# Reading an antibody interface on a Nitrospira DUF3253 protein

A tryptophan stands out at the start of a helix in the target, a DUF3253 domain-containing protein from Nitrospira. In the starting antibody Fv, side chains from both variable domains, VH and VL, gather around its ring.

Target sequence: MVFPAIIVRVHHALEQLGTDCSMEELVTLCPELTWNQVFLAIDYLSRNGQIHVTLDGDRTYRVQAHHADTFSASSAVPAPL

Starting design: VH: QVQLQESGPGLVKPSETLSLTCTVSGFSGGYHTDHWVRQAPGKGLEWLGVIFESGHPRYNTPFTSRLTISVDTSKNQFSLKLSSVTAADTAVYYCARFEDDIFQHWGQGTLVTVSS VL: EIVLTQSPDFQSVTPKEKVTITCRASQSVGSYLHWYQQKPDQSPKLLIKHATTLESGIPSRFSGSGSGTDFTLTINSLEAEDAATYYCQQTRKFPLTFGQGTKLEIK

Computed backbone of the complex, before any changes:
Amino acid sequence: MVFPAIIVRVHHALEQLGTDCSMEELVTLCPELTWNQVFLAIDYLSRNGQIHVTLDGDRTYRVQAHHADTFSASSAVPAPL
Amino acid sequence: QVQLQESGPGLVKPSETLSLTCTVSGFSGGYHTDHWVRQAPGKGLEWLGVIFESGHPRYNTPFTSRLTISVDTSKNQFSLKLSSVTAADTAVYYCARFEDDIFQHWGQGTLVTVSS
Amino acid sequence: EIVLTQSPDFQSVTPKEKVTITCRASQSVGSYLHWYQQKPDQSPKLLIKHATTLESGIPSRFSGSGSGTDFTLTINSLEAEDAATYYCQQTRKFPLTFGQGTKLEIK
């Protein structure tokens, strides 16, 4: 699977979930991907403003897609979705 | 071709901080992550953690309280700091670049000895 | 954490013989299992990626097989330069883990 398809796959999983999740939970939702592929996709999506990433407690990252009908001002980048 | 080289002190006193830098030269055409792996004398390989170009690290569980990995993209470097070291931290430390879900490129390794 | 258990830990072998090293994962890793060779005082060298794919520049006497939890590295007709320690490694799940290693020596 090439990296652009990995990004789409991970973003779609987060949109389907509808809530936040941990990085480990996200790897479980994408059984065909490795944790490193998921992390690379999250790094890309976060830098492009397509997801929220927060540090939950002590070194655990939580991730969530933006709402389907809204974007923050920082996420107004025209990406192919 | 990508080349990695570890640098830093080879001797560290117990309870102090072990500090290493990996300098990357050459060009990667794709997405990558950069990692630290160590090997105690006569022992196997132990994965320590990863840093993404964005500066986000993840650490192997035993090291989460003592390990800091950071990146300086302007210098093509990433670094390791391991606090409160003991003799058990004596090892050869490797930096490695992870591409296509494998460790494609390894540094030569540097021995760090923890001794009074 | 996924534990990788290699067998044997050590093997003394005669040149030209076939050598088989196994790696068993405590959970399925699919095809995300890789094999490295390490000679004394050297960094690890990739041999086999994704369980079965031979890395460019590696002699064809090396092959890998398996999926899920049971994997095998095979050396057909061992050569003297194959004396080394061999490690399996999984990349399916955090944290990345290595097998304990299999040391091959030449008789």

All structures and binding outcomes here are computational estimates, with no measurement behind them. Numbering runs sequentially along each chain and follows no antibody scheme. Each variant is compared with the template, the best design so far, and its edits carry forward only if it becomes the new template.

## The VH loops and the tryptophan pocket

VH H56, in CDR-H2, grazes target D43 and Y61, while VL T91, in CDR-L3, grazes target T34 and W35. What comes of VH H56I/VL T91S?

Prediction: A large gain, and this variant becomes the template. VH I56 rests against target M23 and Y61, and VH Y59 and L67 now reach target R59. VL S91 remains peripheral. Isoleucine plausibly suits its nonpolar neighbors better than histidine, though neither edit is tested alone.

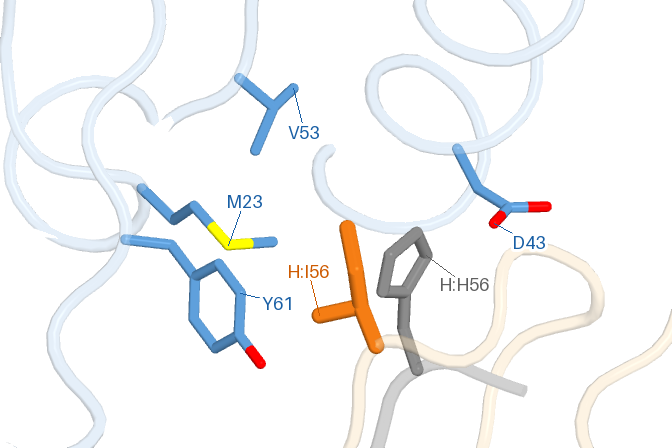
VH H56I near target M23, D43, V53 and Y61, with the old side chain gray, the new one orange and target residues blue. Dashes in these pictures mark polar contacts in a single prediction; some don't hold up in repeat predictions, and the text doesn't count them.

In this template, VH T33 of CDR-H1 leans on target L40. Does removing a methyl group with VH T33S matter?

Prediction: The edit is computed to be favorable and joins the template. Serine gives up the target L40 contact and hydrogen-bonds to target N36, as threonine does in the starting design. The smaller side chain may position its hydroxyl more easily.

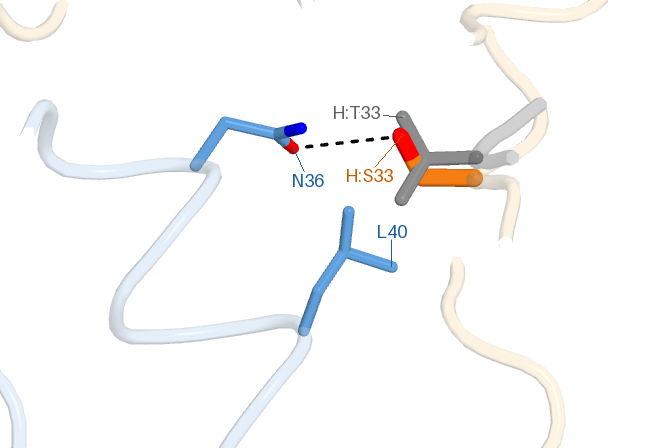
VH T33S beside target N36 and L40.

VH F98, in CDR-H3, lies against target N36. What if VH F98M replaces the ring with a flexible chain?

Prediction: Little changes, so the template stays. Methionine touches the same asparagine, suggesting that this contact needs no aromatic ring.

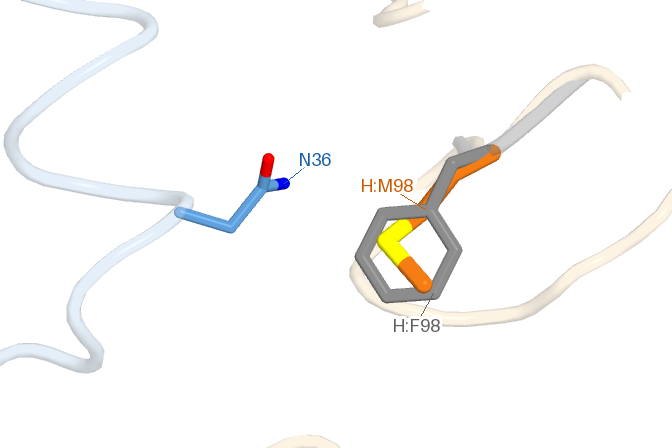
VH F98M beside target N36.

VH F52, in CDR-H2, covers target F39, L40 and D43, and VL F94, in CDR-L3, meets target W35. How does VH F52I/VL F94N fare?

Prediction: About level with the template, which is kept. VH I52 loses target L40, while VH V50 and I56 gain target F39. VL N94 still meets target W35, but VH W47 and VL L96 no longer do. These shifts may offset one another.

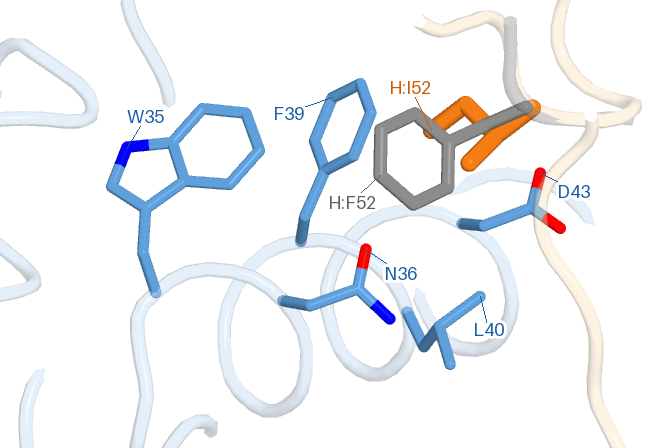
VH F52I among target W35, N36, F39, L40 and D43.

VH Y31, in CDR-H1, touches target F3, and VH I56 touches target M23 and Y61. What happens when VH Y31V/I56F shrinks one and enlarges the other?

Prediction: The pair is computed to be neutral and is set aside. Valine adds target L40, and phenylalanine adds target I42 and D43. However, VH E53 now sits close to the like-charged target D43, which might cancel any benefit.

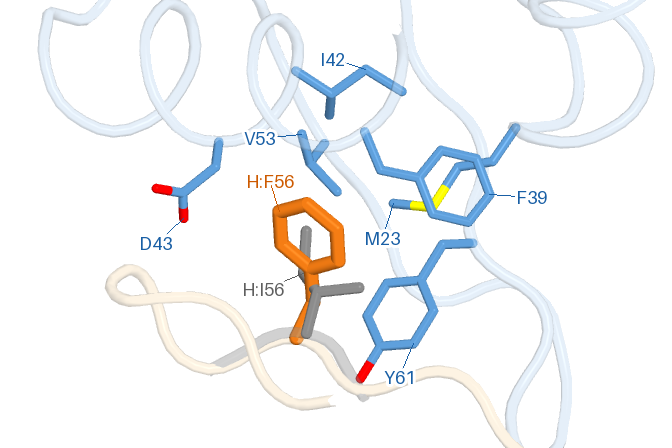
VH I56F among target M23, F39, I42, D43, V53 and Y61.

Return to VH Y31 on target F3 and VH F98 on target N36. What does VH Y31F/F98M do?

Prediction: No appreciable change, and the template stands. VH F31 contacts target F3 and Y44, while VH M98 stays on target N36. The tyrosine hydroxyl appears dispensable.

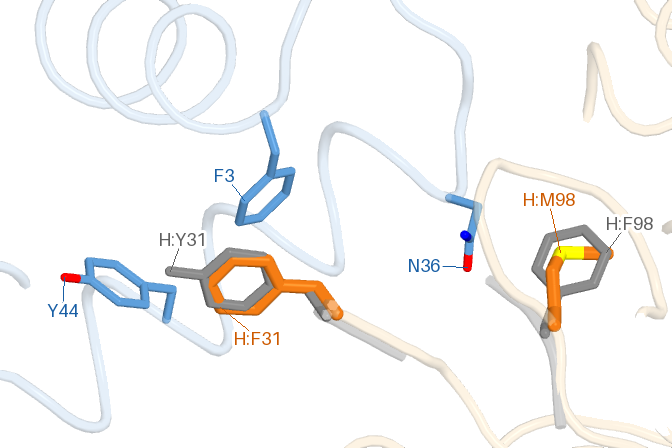
VH Y31F/F98M with target F3, N36 and Y44.

## Along the target helix

VH E53, in CDR-H2, touches target R47 and hydrogen-bonds through its backbone to target D43. VL F94 sits against target W35. Where does VH E53P/VL F94E lead?

Prediction: A loss, so neither edit is kept. Proline touches target D43 without the hydrogen bond, and glutamate stays against target W35. Either could be costly, since proline has no backbone NH to donate and glutamate brings charge into a largely nonpolar pocket.

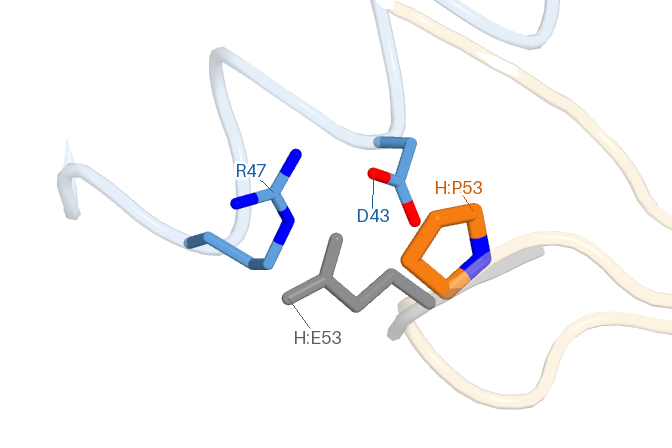
VH E53P beside target D43 and R47.

VH S54, also in CDR-H2, hydrogen-bonds to target D43 through both backbone and side chain, and touches target R47. VH I56 lies on target M23 and Y61. What of VH S54K/I56E?

Prediction: Far less likely to bind, by the model, and discarded. No reliable pose emerges, so new contacts cannot be read. Losing the serine hydroxyl and putting a charge on a nonpolar patch are both plausible causes.

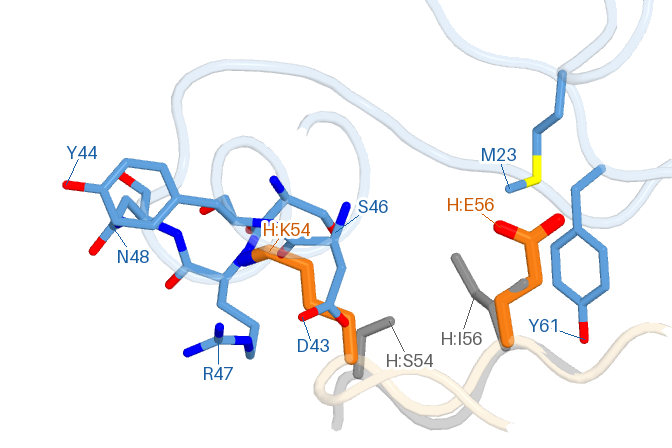
VH S54K/I56E laid onto the template's pose, near target M23, D43, R47 and Y61.

VL S91 only brushes target T34 and W35, while VL F94 presses against that tryptophan. How does the site respond to VL S91K/F94W?

Prediction: The pair is computed to be strongly unfavorable and is dropped. The model cannot place the antibody with confidence. Both side chains grow, so crowding around target W35 is a reasonable guess, as is a poorly accommodated lysine charge.

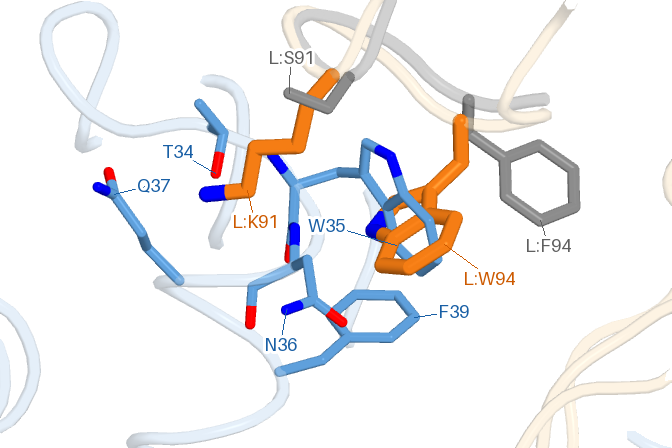
VL S91K/F94W laid onto the template's pose, near target T34, W35, N36, Q37 and F39.

In CDR-H1, VH Y31 contacts target F3 and VH S33 hydrogen-bonds to target N36. What follows from VH Y31F/S33L?

Prediction: A large loss, leaving the template in place. Phenylalanine adds target Y44, while leucine trades the hydrogen bond for contact with target L40. VH F52 loses that same target leucine, and VH E53 loses its bond to target D43. Since VH Y31F is tolerated in an earlier pair, suspicion falls on VH S33L, though it is not tested alone.

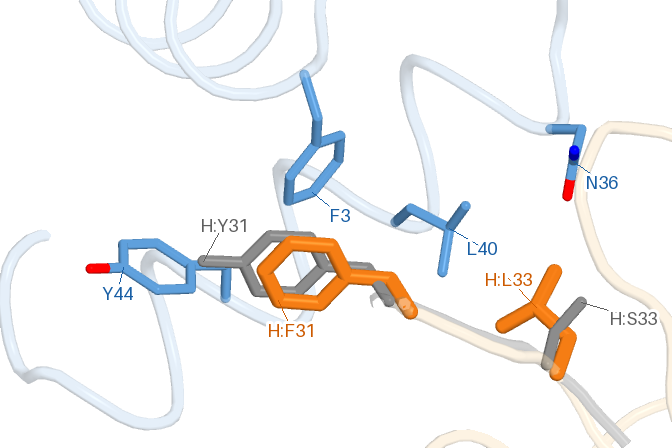
VH Y31F/S33L with target F3, N36, L40 and Y44.

## The target loop before the tryptophan

VH D101, in CDR-H3, touches and hydrogen-bonds to target T34, next to where VL F94 meets target W35. What is the effect of VH D101N/VL F94L?

Prediction: Binding becomes much less likely by the model, and the variant is left behind. There is no dependable pose to inspect. Asparagine may be a poorer hydrogen-bond acceptor than aspartate here, or leucine may fit the pocket badly. This pair cannot separate the two.

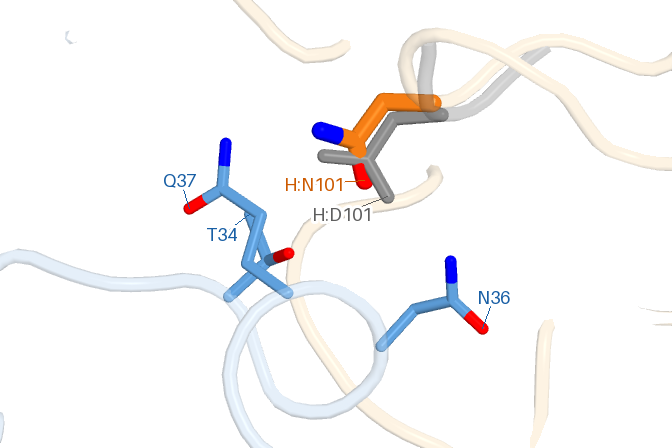
VH D101N laid onto the template's pose, near target T34, N36 and Q37.

VL R92, in CDR-L3, hydrogen-bonds to the backbone of target P31 and L33. How does VL R92K compare?

Prediction: Essentially even, so arginine stays. Lysine keeps those bonds, and its backbone bonds to that of target W35. Either positive side chain seems able to serve the loop's carbonyls.

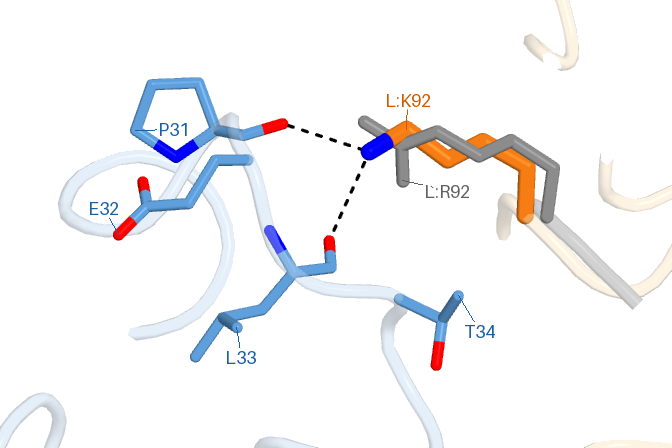
VL R92K beside target P31, E32, L33 and T34.

## The flanks of CDR-H2 and CDR-L3

VH P57 rests on target Y61, and VL S91 skims target T34 and W35. What if both become alanine, in VH P57A/VL S91A?

Prediction: More likely to bind, by the model, and this becomes the template. The backbone of VH A57 hydrogen-bonds to target Y61, VH I56 shifts from target M23 to F39, and VL A91 remains marginal. Freeing a backbone NH by removing proline could explain the gain, but the VL edit may contribute.

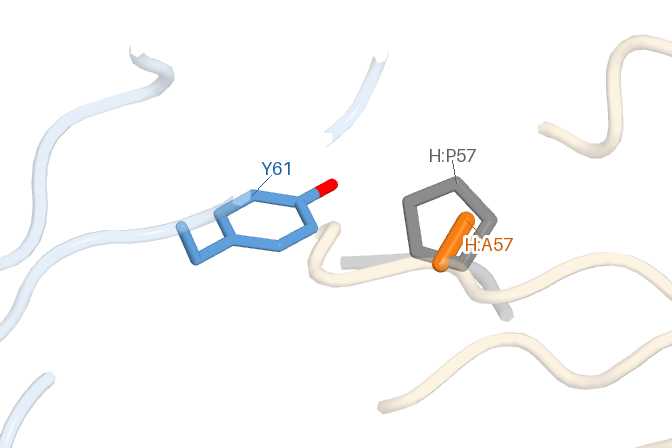
VH P57A beside target Y61.

VH R58 forms a salt bridge with target E24 and touches target F39. VL R92 holds the backbone of target P31 and L33. What does VH R58Y/VL R92K bring?

Prediction: A computed tie, and the template is unchanged. Tyrosine spreads across target M23, E24, F39 and Y61, while lysine behaves as before. Broader packing may replace the salt bridge, or the bridge may be worth little.

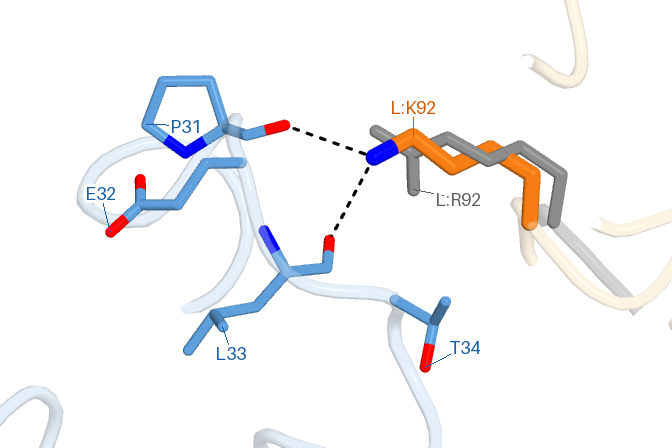
VL R92K with the target stretch from P31 to T34.

VL K93 makes only glancing contact with target W35. What happens with VL K93S?

Prediction: No real difference, and lysine is retained. Serine is just as peripheral, which suggests that this side chain contributes little.

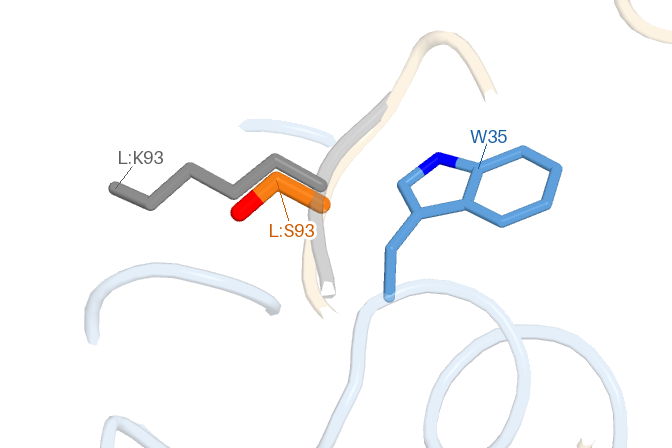
VL K93S near target W35.

## Across CDR-H2

VH F52 lies over target F39, L40 and D43, while VH G55 scarcely reaches target Y61. How does VH F52H/G55K turn out?

Prediction: A large loss, and the edits go no further. Histidine hydrogen-bonds to target D43 but loses L40, lysine hardly engages the target, and VH E53 loses its backbone bond to target D43 and its packing against R47. The more polar ring may suit this surface poorly, or replacing glycine may strain the loop.

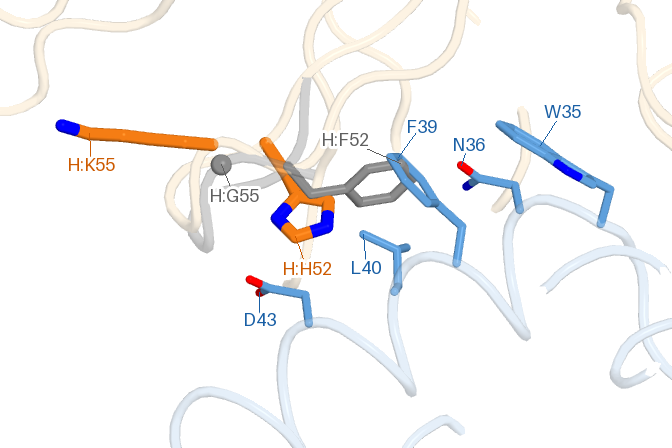
VH F52H/G55K with target W35, N36, F39, L40 and D43.

Consider again VH R58, paired with target E24 and touching target F39. What if VH R58G removes the side chain entirely?

Prediction: About as likely to bind as the template, which stays. Glycine makes no lasting target contact, while VH F52 picks up target W35. The salt bridge apparently adds little net benefit, perhaps because water competes for both charges.

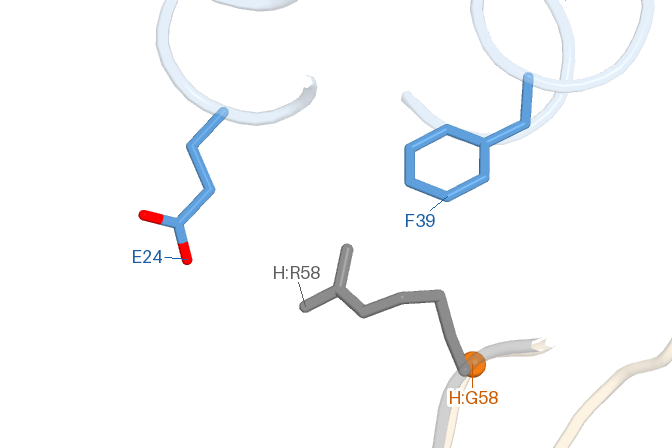
VH R58G beside target E24 and F39.

VH E53 now forms a salt bridge with target R47, besides resting against it and bonding through its backbone to target D43. What does VH E53Y change?

Prediction: The edit is computed to be neutral and is not adopted. Tyrosine lies against target R47 and L81, and this packing may compensate for the lost polar contacts.

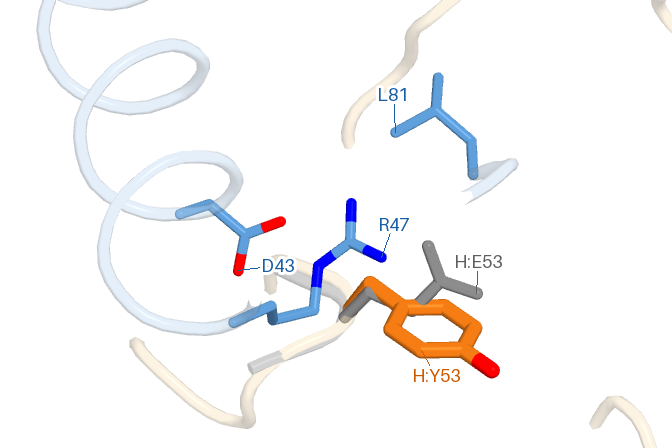
VH E53Y with target D43, R47 and L81.

## The whole interface

The best design carries VH T33S/H56I/P57A and VL T91A, the latter by way of serine. Its interface is modelled with confidence, and it is predicted to be far more likely to bind than the start.

Final design: VH: QVQLQESGPGLVKPSETLSLTCTVSGFSGGYHSDHWVRQAPGKGLEWLGVIFESGIARYNTPFTSRLTISVDTSKNQFSLKLSSVTAADTAVYYCARFEDDIFQHWGQGTLVTVSS VL: EIVLTQSPDFQSVTPKEKVTITCRASQSVGSYLHWYQQKPDQSPKLLIKHATTLESGIPSRFSGSGSGTDFTLTINSLEAEDAATYYCQQARKFPLTFGQGTKLEIK

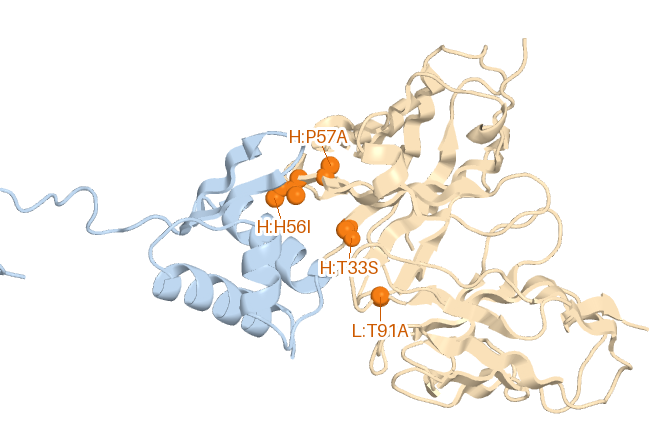
The final complex, with the target pale blue, the binder pale orange and side chains that differ from the start as orange spheres.

What, then, does this target want? The predictions favor a nonpolar pocket for target W35, built from VH W47 and V50 and VL F94 and L96, with a small residue nearby at VL 91. Polar partners surround it: VH S33 for target N36, VH D101 for target T34 and N36, and arginine or lysine at VL 92 for the target loop's backbone. Of the retained edits, only VH T33S shows its predicted benefit in isolation.

In CDR-H2, the predictions favor hydrophobic side chains at VH 52 and 56 over the patch around target F39 and Y61, serine at VH 54 for target D43, and a backbone at VH 57 free to bond with target Y61. VH 31, 58 and 98 and VL 93 look more forgiving, and VH 53 accepts tyrosine.

The model disfavors variants with leucine at VH 33, proline at VH 53, histidine at VH 52, new charges at VH 54 to 56, asparagine at VH 101, or added bulk or charge beside target W35. Each of these warnings comes from paired edits, so what the predictions advise against most firmly is the combinations tested.